Designing a minibinder against a Rozella allomycis phosphopantetheinyl transferase

A phenylalanine on a β-strand, surrounded by serines, a threonine and aliphatic side chains, marks this site on the 4'-phosphopantetheinyl transferase superfamily domain-containing protein of Rozella allomycis. Nothing here is measured in the lab: the structures are computed, and each effect is judged from the predicted interface.

Target sequence: MNLKPIMKIPVTEGLVDLAMLLGIGTDLLCLRRFFDICQRRGADRVARKILSEREFAEYLKKGKDGWRYLASRFSVKEAAYKAMYPDKILELKMVSYVIGSAKPQIFVKGINNIYRFHASVSHDADMLSSFVVVEKDTTNDVQ

Starting 64-residue minibinder: GLSEEEKERRAERLQEARERHAREALEIARRAAGGSPEDLRRALEQLDEKARELAREGNEILES

The binder lays two helices across the target's strands. Its Ala25, Lys50, Ala51 and Leu54 gather around that phenylalanine, Phe131. The first helix also covers the target's Leu21, Ile24, Thr26 and Leu28, while the second follows the target strand from His118 to Asp124. Each candidate is made from the parent, meaning the best design so far, and compared with it. All changes are in the binder.

For the Ala55Glu variant, the predicted strength of binding shrinks sharply. In the parent, Ala55 on the second helix sits against the target's His123 and Asp124, whereas the variant cannot be placed reliably. Glutamate is probably too long for this close approach, and it would also bring a negative charge toward the aspartate.

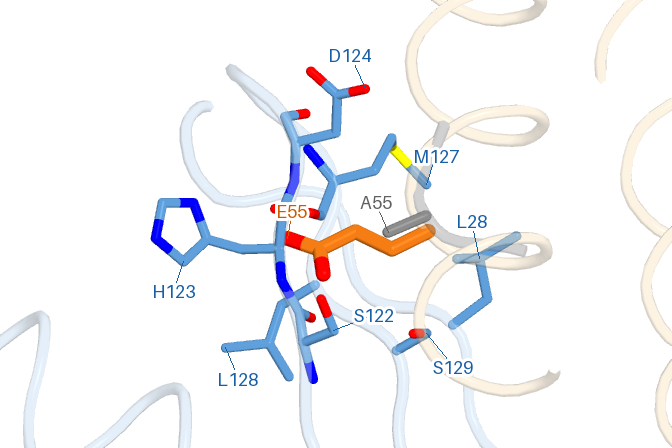
Ala55Glu laid onto the parent's pose near the target's His123 and Asp124, with the old side chain gray, the new one orange and target residues blue. The close-ups each come from a single predicted structure, whose polar contacts are dashed; some don't hold up in repeat predictions, and the text doesn't count them.

The predicted binding call for Leu40Phe with Asn59Val is a loss. Both lie on the second helix, where Leu40 grazes the target's His118 and Glu135, and Asn59 rests on the target's Asp124. The candidate has no dependable pose. Valine may be a poor neighbor for a carboxylate, but either change could be responsible.

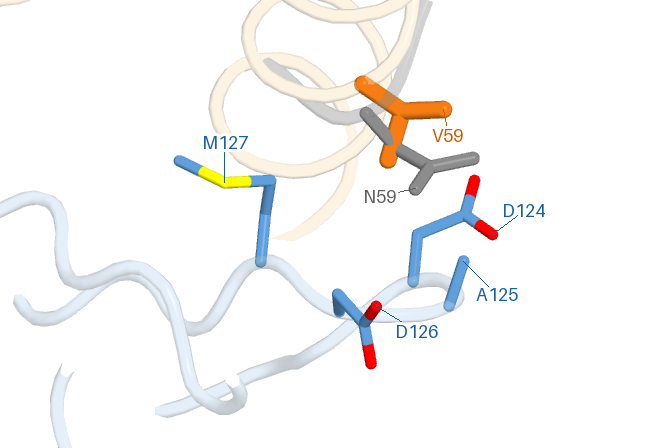
Asn59Val beside the target's Asp124 and Ala125.

Arg52Gln with Asn59Phe is a large loss for predicted binding. The parent's Arg52, on the second helix, lies against the target's Ser122, and it is unclear how the variant would sit. Shortening that side chain may cost contact, and a phenyl ring at binder position 59 offers the target's Asp124 no polar partner. The starting design remains the parent.

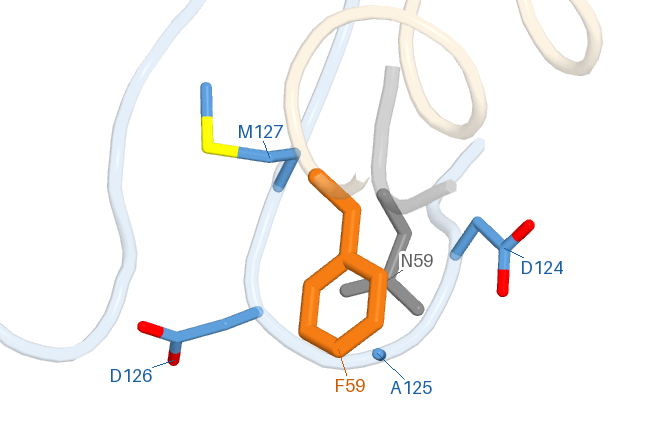
Asn59Phe with target residues Asp124 to Met127.

For the variant with Leu40Met and Asn59Arg, predicted binding grows stronger. Met40 brushes the target's His118 and Glu135 as lightly as leucine does. Arg59 keeps the contact with the target's Asp124, forms a salt bridge to it and reaches the neighboring Ala125, while the binder's Ala51 picks up the target's Val121. The charge pair is the likeliest explanation, although neither change is tested alone. Both are carried forward.

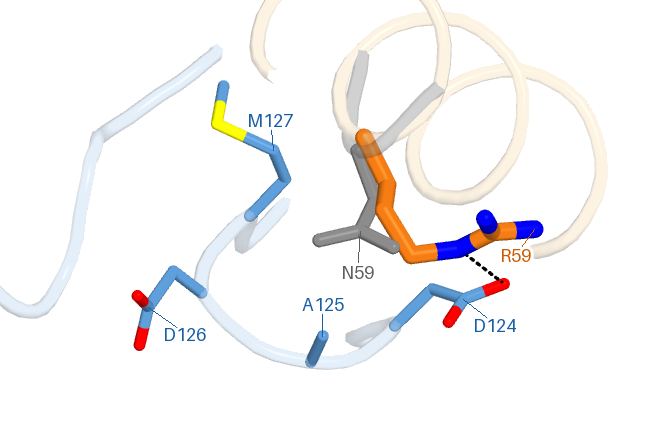
Asn59Arg next to the target's Asp124 and Ala125.

The computed binding call for Ala29Tyr with Gly58Val is a heavy loss. Ala29, on the first helix, meets the target's Leu21 and Val133, and Gly58, on the second, skims the target's Leu28 and Met127. No trustworthy arrangement emerges for the variant. Both changes add bulk close to the target, so either might hold a helix off the surface.

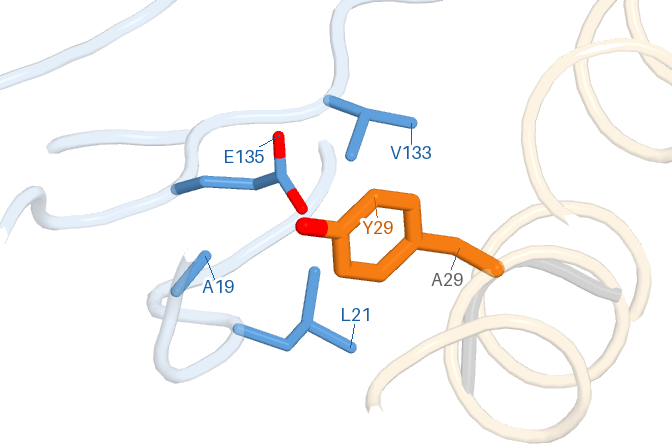
Ala29Tyr laid onto the parent's pose near the target's Leu21 and Val133.

Ala55Thr is a large loss for modelled binding. Alanine's fit against the target's His123 and Asp124 gives way to an uncertain placement. Threonine is uncharged and only modestly larger, so this result and the glutamate one together suggest that space is the main constraint here.

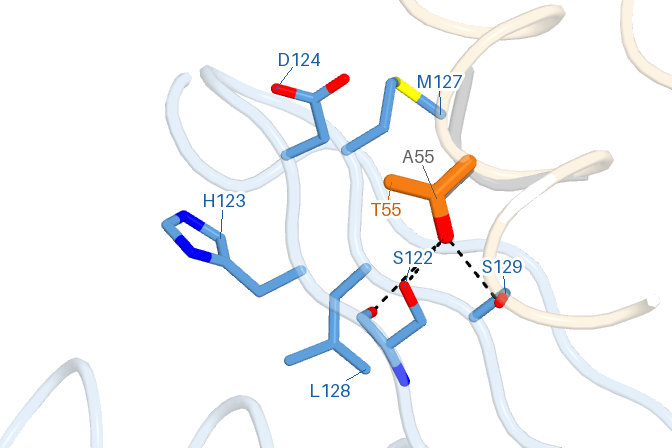
Ala55Thr among the target's Ser122, His123, Asp124 and Ser129.

With Gly35Val and Leu44Ala, the expected strength of binding falls steeply. Gly35 lies in the binder's loop without steady target contact, and Leu44, on the second helix, leans on the target's His118. The variant finds no clear position. Alanine may leave the histidine uncovered, or valine may strain a turn that relies on glycine's flexibility.

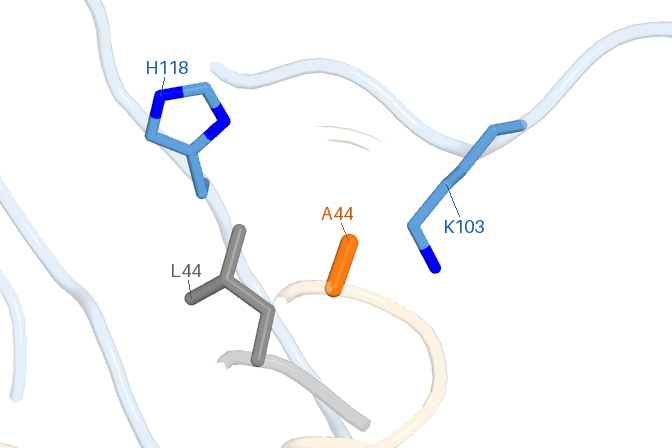
Leu44Ala with the target's Lys103 and His118.

The predicted binding call for Ala22Leu is a large gain. Alanine at this first-helix position touches only the target's Thr26, while leucine extends over Ile24 and Gly25 as well. Because glycine has no side chain, this stretch plausibly leaves room for a larger nonpolar group. The binder's His21 and Ala29 ease away from the target's Phe131 and Val133, respectively, but the candidate still becomes the parent.

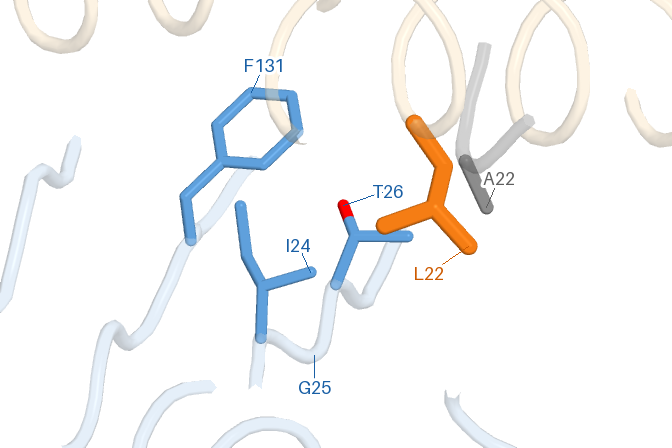
Ala22Leu with the target's Ile24, Gly25, Thr26 and Phe131.

Arg56Asn is a major loss for predicted binding. Arg56, on the second helix, makes only glancing contact with the target's Asp124, and asparagine forms a hydrogen bond to that residue. The contacts do not explain the loss, a reminder that a new hydrogen bond need not improve a design.

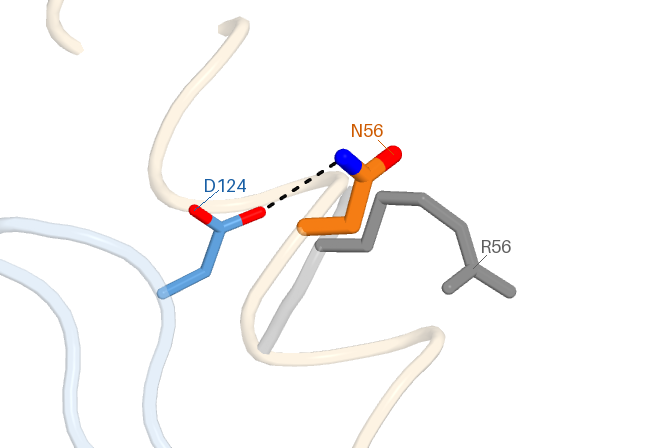
Arg56Asn beside the target's Asp124.

For the variant with Leu44Asn and Ala55His, computed binding weakens greatly. The changes replace the leucine on the target's His118 and the alanine on its His123 and Asp124, and the resulting complex is poorly defined. A bulky ring at binder position 55 fits the earlier signs of crowding, though losing nonpolar contact at position 44 may also contribute.

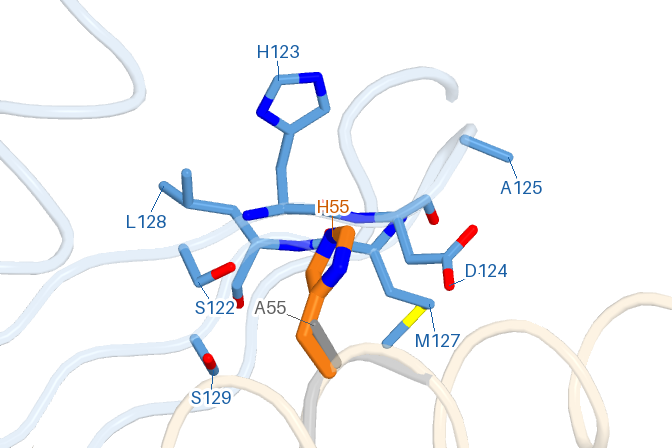
Ala55His laid onto the parent's pose near the target's His123, Asp124 and Met127.

The modelled binding call for Lys50Arg with Leu62Lys is a large loss. On the parent's second helix, Lys50 lies along the target's Phe131 and Leu62 covers its Met127. The variant's contacts cannot be read with confidence. A charge is probably a poor substitute for leucine against methionine, and arginine's broad tip may fit differently beside the ring.

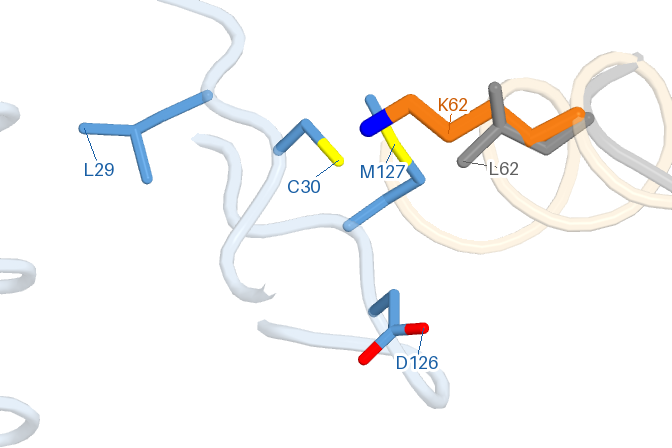
Leu62Lys laid onto the parent's pose near the target's Cys30 and Met127.

Ala29Val is a gain for predicted binding. Like alanine, valine rests on the target's Leu21, and its extra methyl groups probably fill this nonpolar spot more fully. Tyrosine may have been too large here, although its accompanying change leaves that open. Val29 joins the parent.

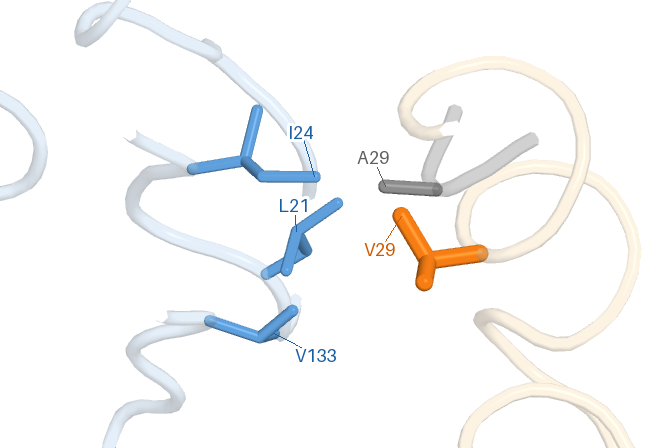
Ala29Val among the target's Leu21, Ile24 and Val133.

For the His21Glu variant, the predicted strength of binding drops sharply. His21, on the first helix, only grazes the target's Phe131, yet the variant has no reliable placement. So light a contact explains little, though a carboxylate may be costly to shield from water beside an aromatic ring.

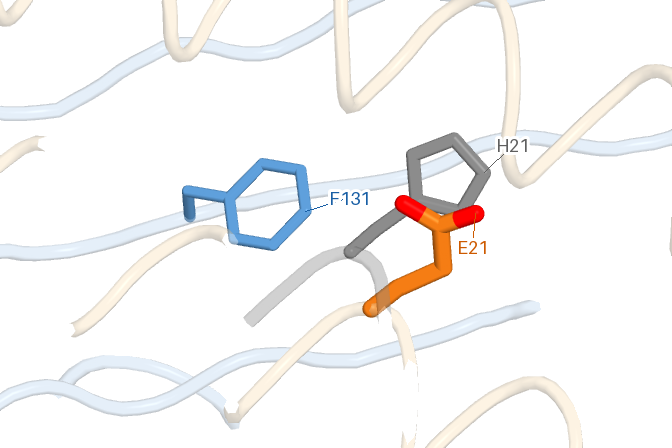
His21Glu next to the target's Phe131.

The computed binding call for Arg56Ser is essentially no change. Serine, like arginine, just brushes the target's Asp124. Elsewhere the binder's Leu14 and Arg18 gain contact with the target's Leu28 and Asp27, respectively. Arg56 thus seems dispensable, and loss of its charge cannot by itself account for the asparagine result. The parent keeps arginine.

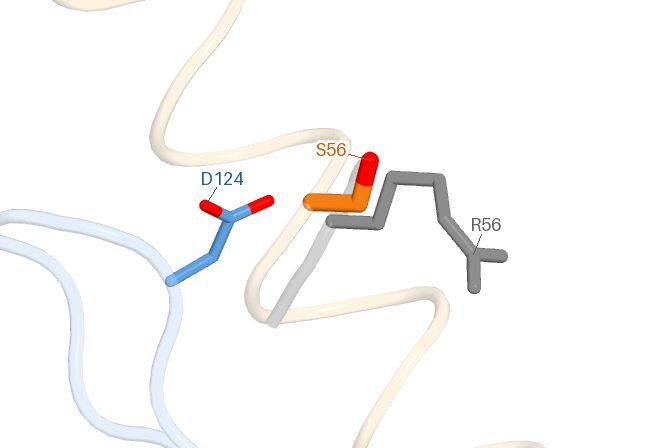
Arg56Ser beside the target's Asp124.

Ala25Ile with Ala51Gln is a severe loss for expected binding. These alanines, one on each helix, flank the target's Phe131. Ala51 also touches the target's Ser120 and makes a backbone hydrogen bond with its Ser129. The variant settles into no convincing pose, perhaps because one or both larger side chains keep the helices from lying close.

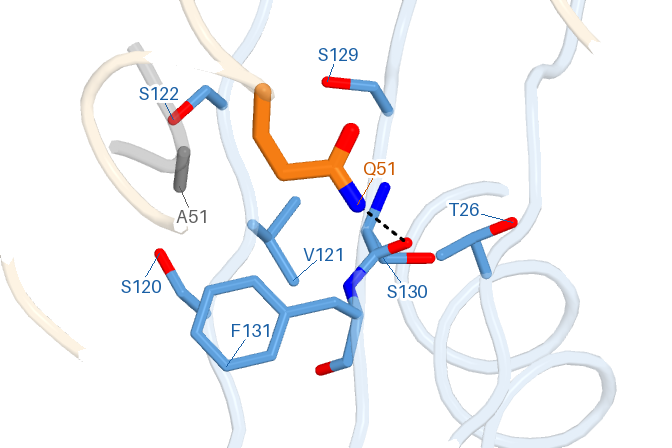
Ala51Gln among the target's Ser120, Ser122, Ser129 and Phe131.

With Leu47Ala and Asp48Leu, modelled binding becomes much weaker. On the second helix, Leu47 lies against the target's Ser120 and Phe131, whereas alanine hardly reaches the ring. Leu48 spreads over the target's His118, Ala119, Ser120 and Phe131 and keeps the backbone hydrogen bond to Ser120, but loses the one made by aspartate's side chain. Among other shifts, the binder's Met40 slips from the target's Glu135. The added packing apparently cannot make up for what the pair removes.

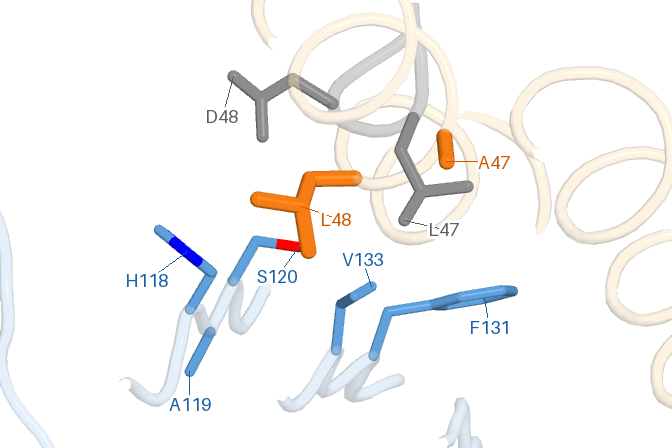
Leu47Ala and Asp48Leu near the target's His118, Ser120 and Phe131, with the parent laid onto the new pose.

The predicted binding call for Leu47Phe is a large loss. Phenylalanine stays on the target's Phe131 but trades Ser120 for Ile24 and Val133, and the binder's Met40 again loses the target's Glu135. The contacts give no clear cause. The rigid ring may simply fit this central space less well than leucine.

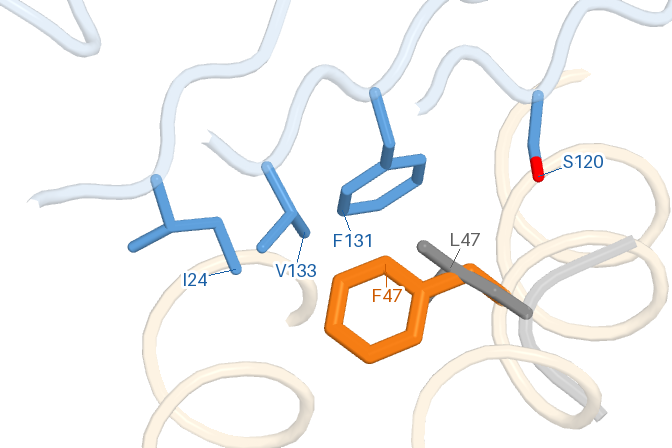
Leu47Phe with the target's Ile24, Ser120, Phe131 and Val133.

Ala51Tyr is a steep loss for computed binding. The binder adopts a different pose, with tyrosine against the target's Lys82 and Tyr85 in place of alanine's seat on Ser120, Ser129 and Phe131. This single change supports the idea that the original arrangement has no room for a large residue here.

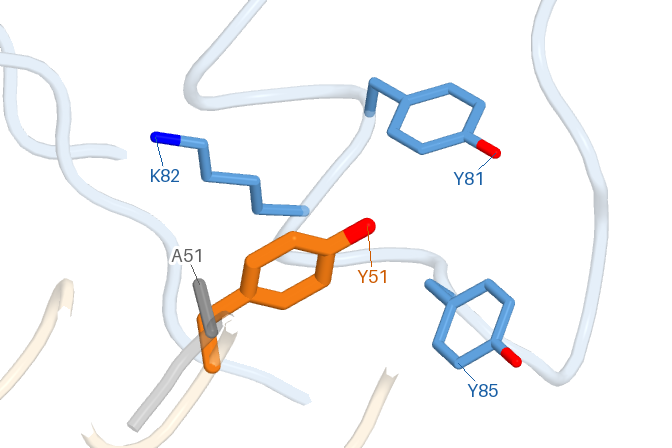
Ala51Tyr near the target's Tyr81, Lys82 and Tyr85, with the parent laid onto the new pose.

For the variant with Arg18Glu and Leu22Tyr, the predicted strength of binding grows. On the parent's first helix, Arg18 touches the target's Ile9 and Thr26 and pairs with its Glu13. Glu18 instead lies along the target's Thr26, Asp27 and Leu28 and forms a salt bridge with its Lys82, despite the like charge of Asp27 nearby. Tyr22 keeps the target's Ile24 and Thr26 but gives up Glu13 and Gly25. The binder's Leu14 and Ala33 also gain contact with the target's Leu28 and Leu21, respectively. The new charge pair, the broad aromatic ring or both may be responsible, and both changes are kept.

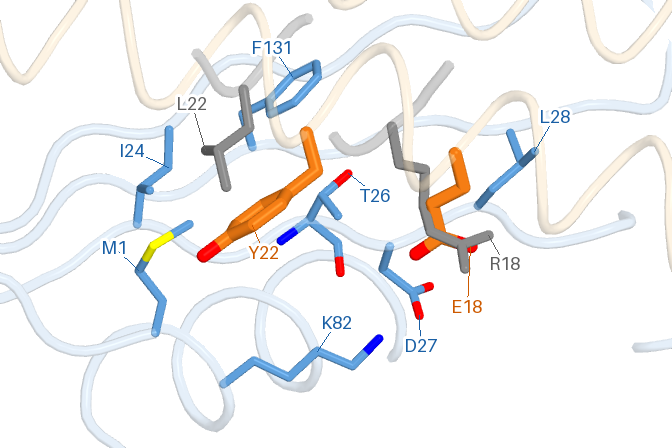
Arg18Glu and Leu22Tyr with the target's Ile24, Thr26, Asp27, Leu28 and Lys82.

That candidate is the best design overall, with predicted binding far better than the starting design's. It carries Arg18Glu, Ala22Tyr, Ala29Val, Leu40Met and Asn59Arg.

Final sequence: GLSEEEKERRAERLQEAEERHYREALEIVRRAAGGSPEDMRRALEQLDEKARELAREGREILES

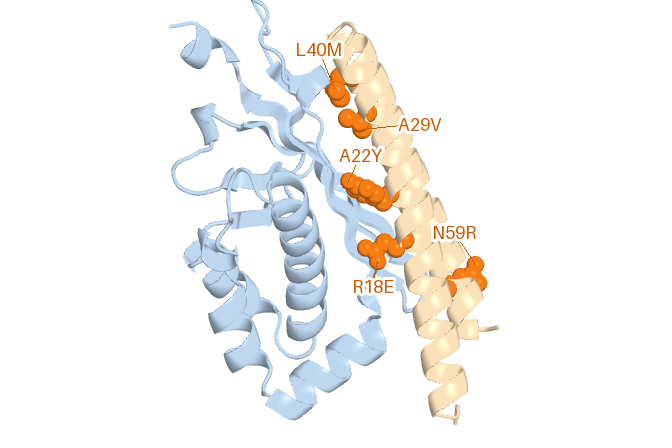
The whole final complex, with the target pale blue, the binder pale orange and side chains that differ from the start shown as orange spheres.

The predictions favor a binder that lies close against the strands around the target's Phe131, with alanine at binder positions 51 and 55. Nearby they favor keeping the binder's His21 and Leu47 and, on the weaker evidence of paired changes, Ala25, Leu44, Asp48, Lys50 and Leu62. The room for added hydrophobic bulk is on the first helix: leucine at position 22, or tyrosine together with Glu18, over the target's Ile24 and Thr26, and valine at position 29 against the target's Leu21.

At the edges, the favored design pairs its Arg59 with the target's Asp124 and its Glu18 with the target's Lys82, though neither is tested in isolation. The predictions argue against enlarging binder positions 51 or 55, and against glutamate at 21, phenylalanine at 47, asparagine at 56 and, less certainly, nonpolar residues at 59.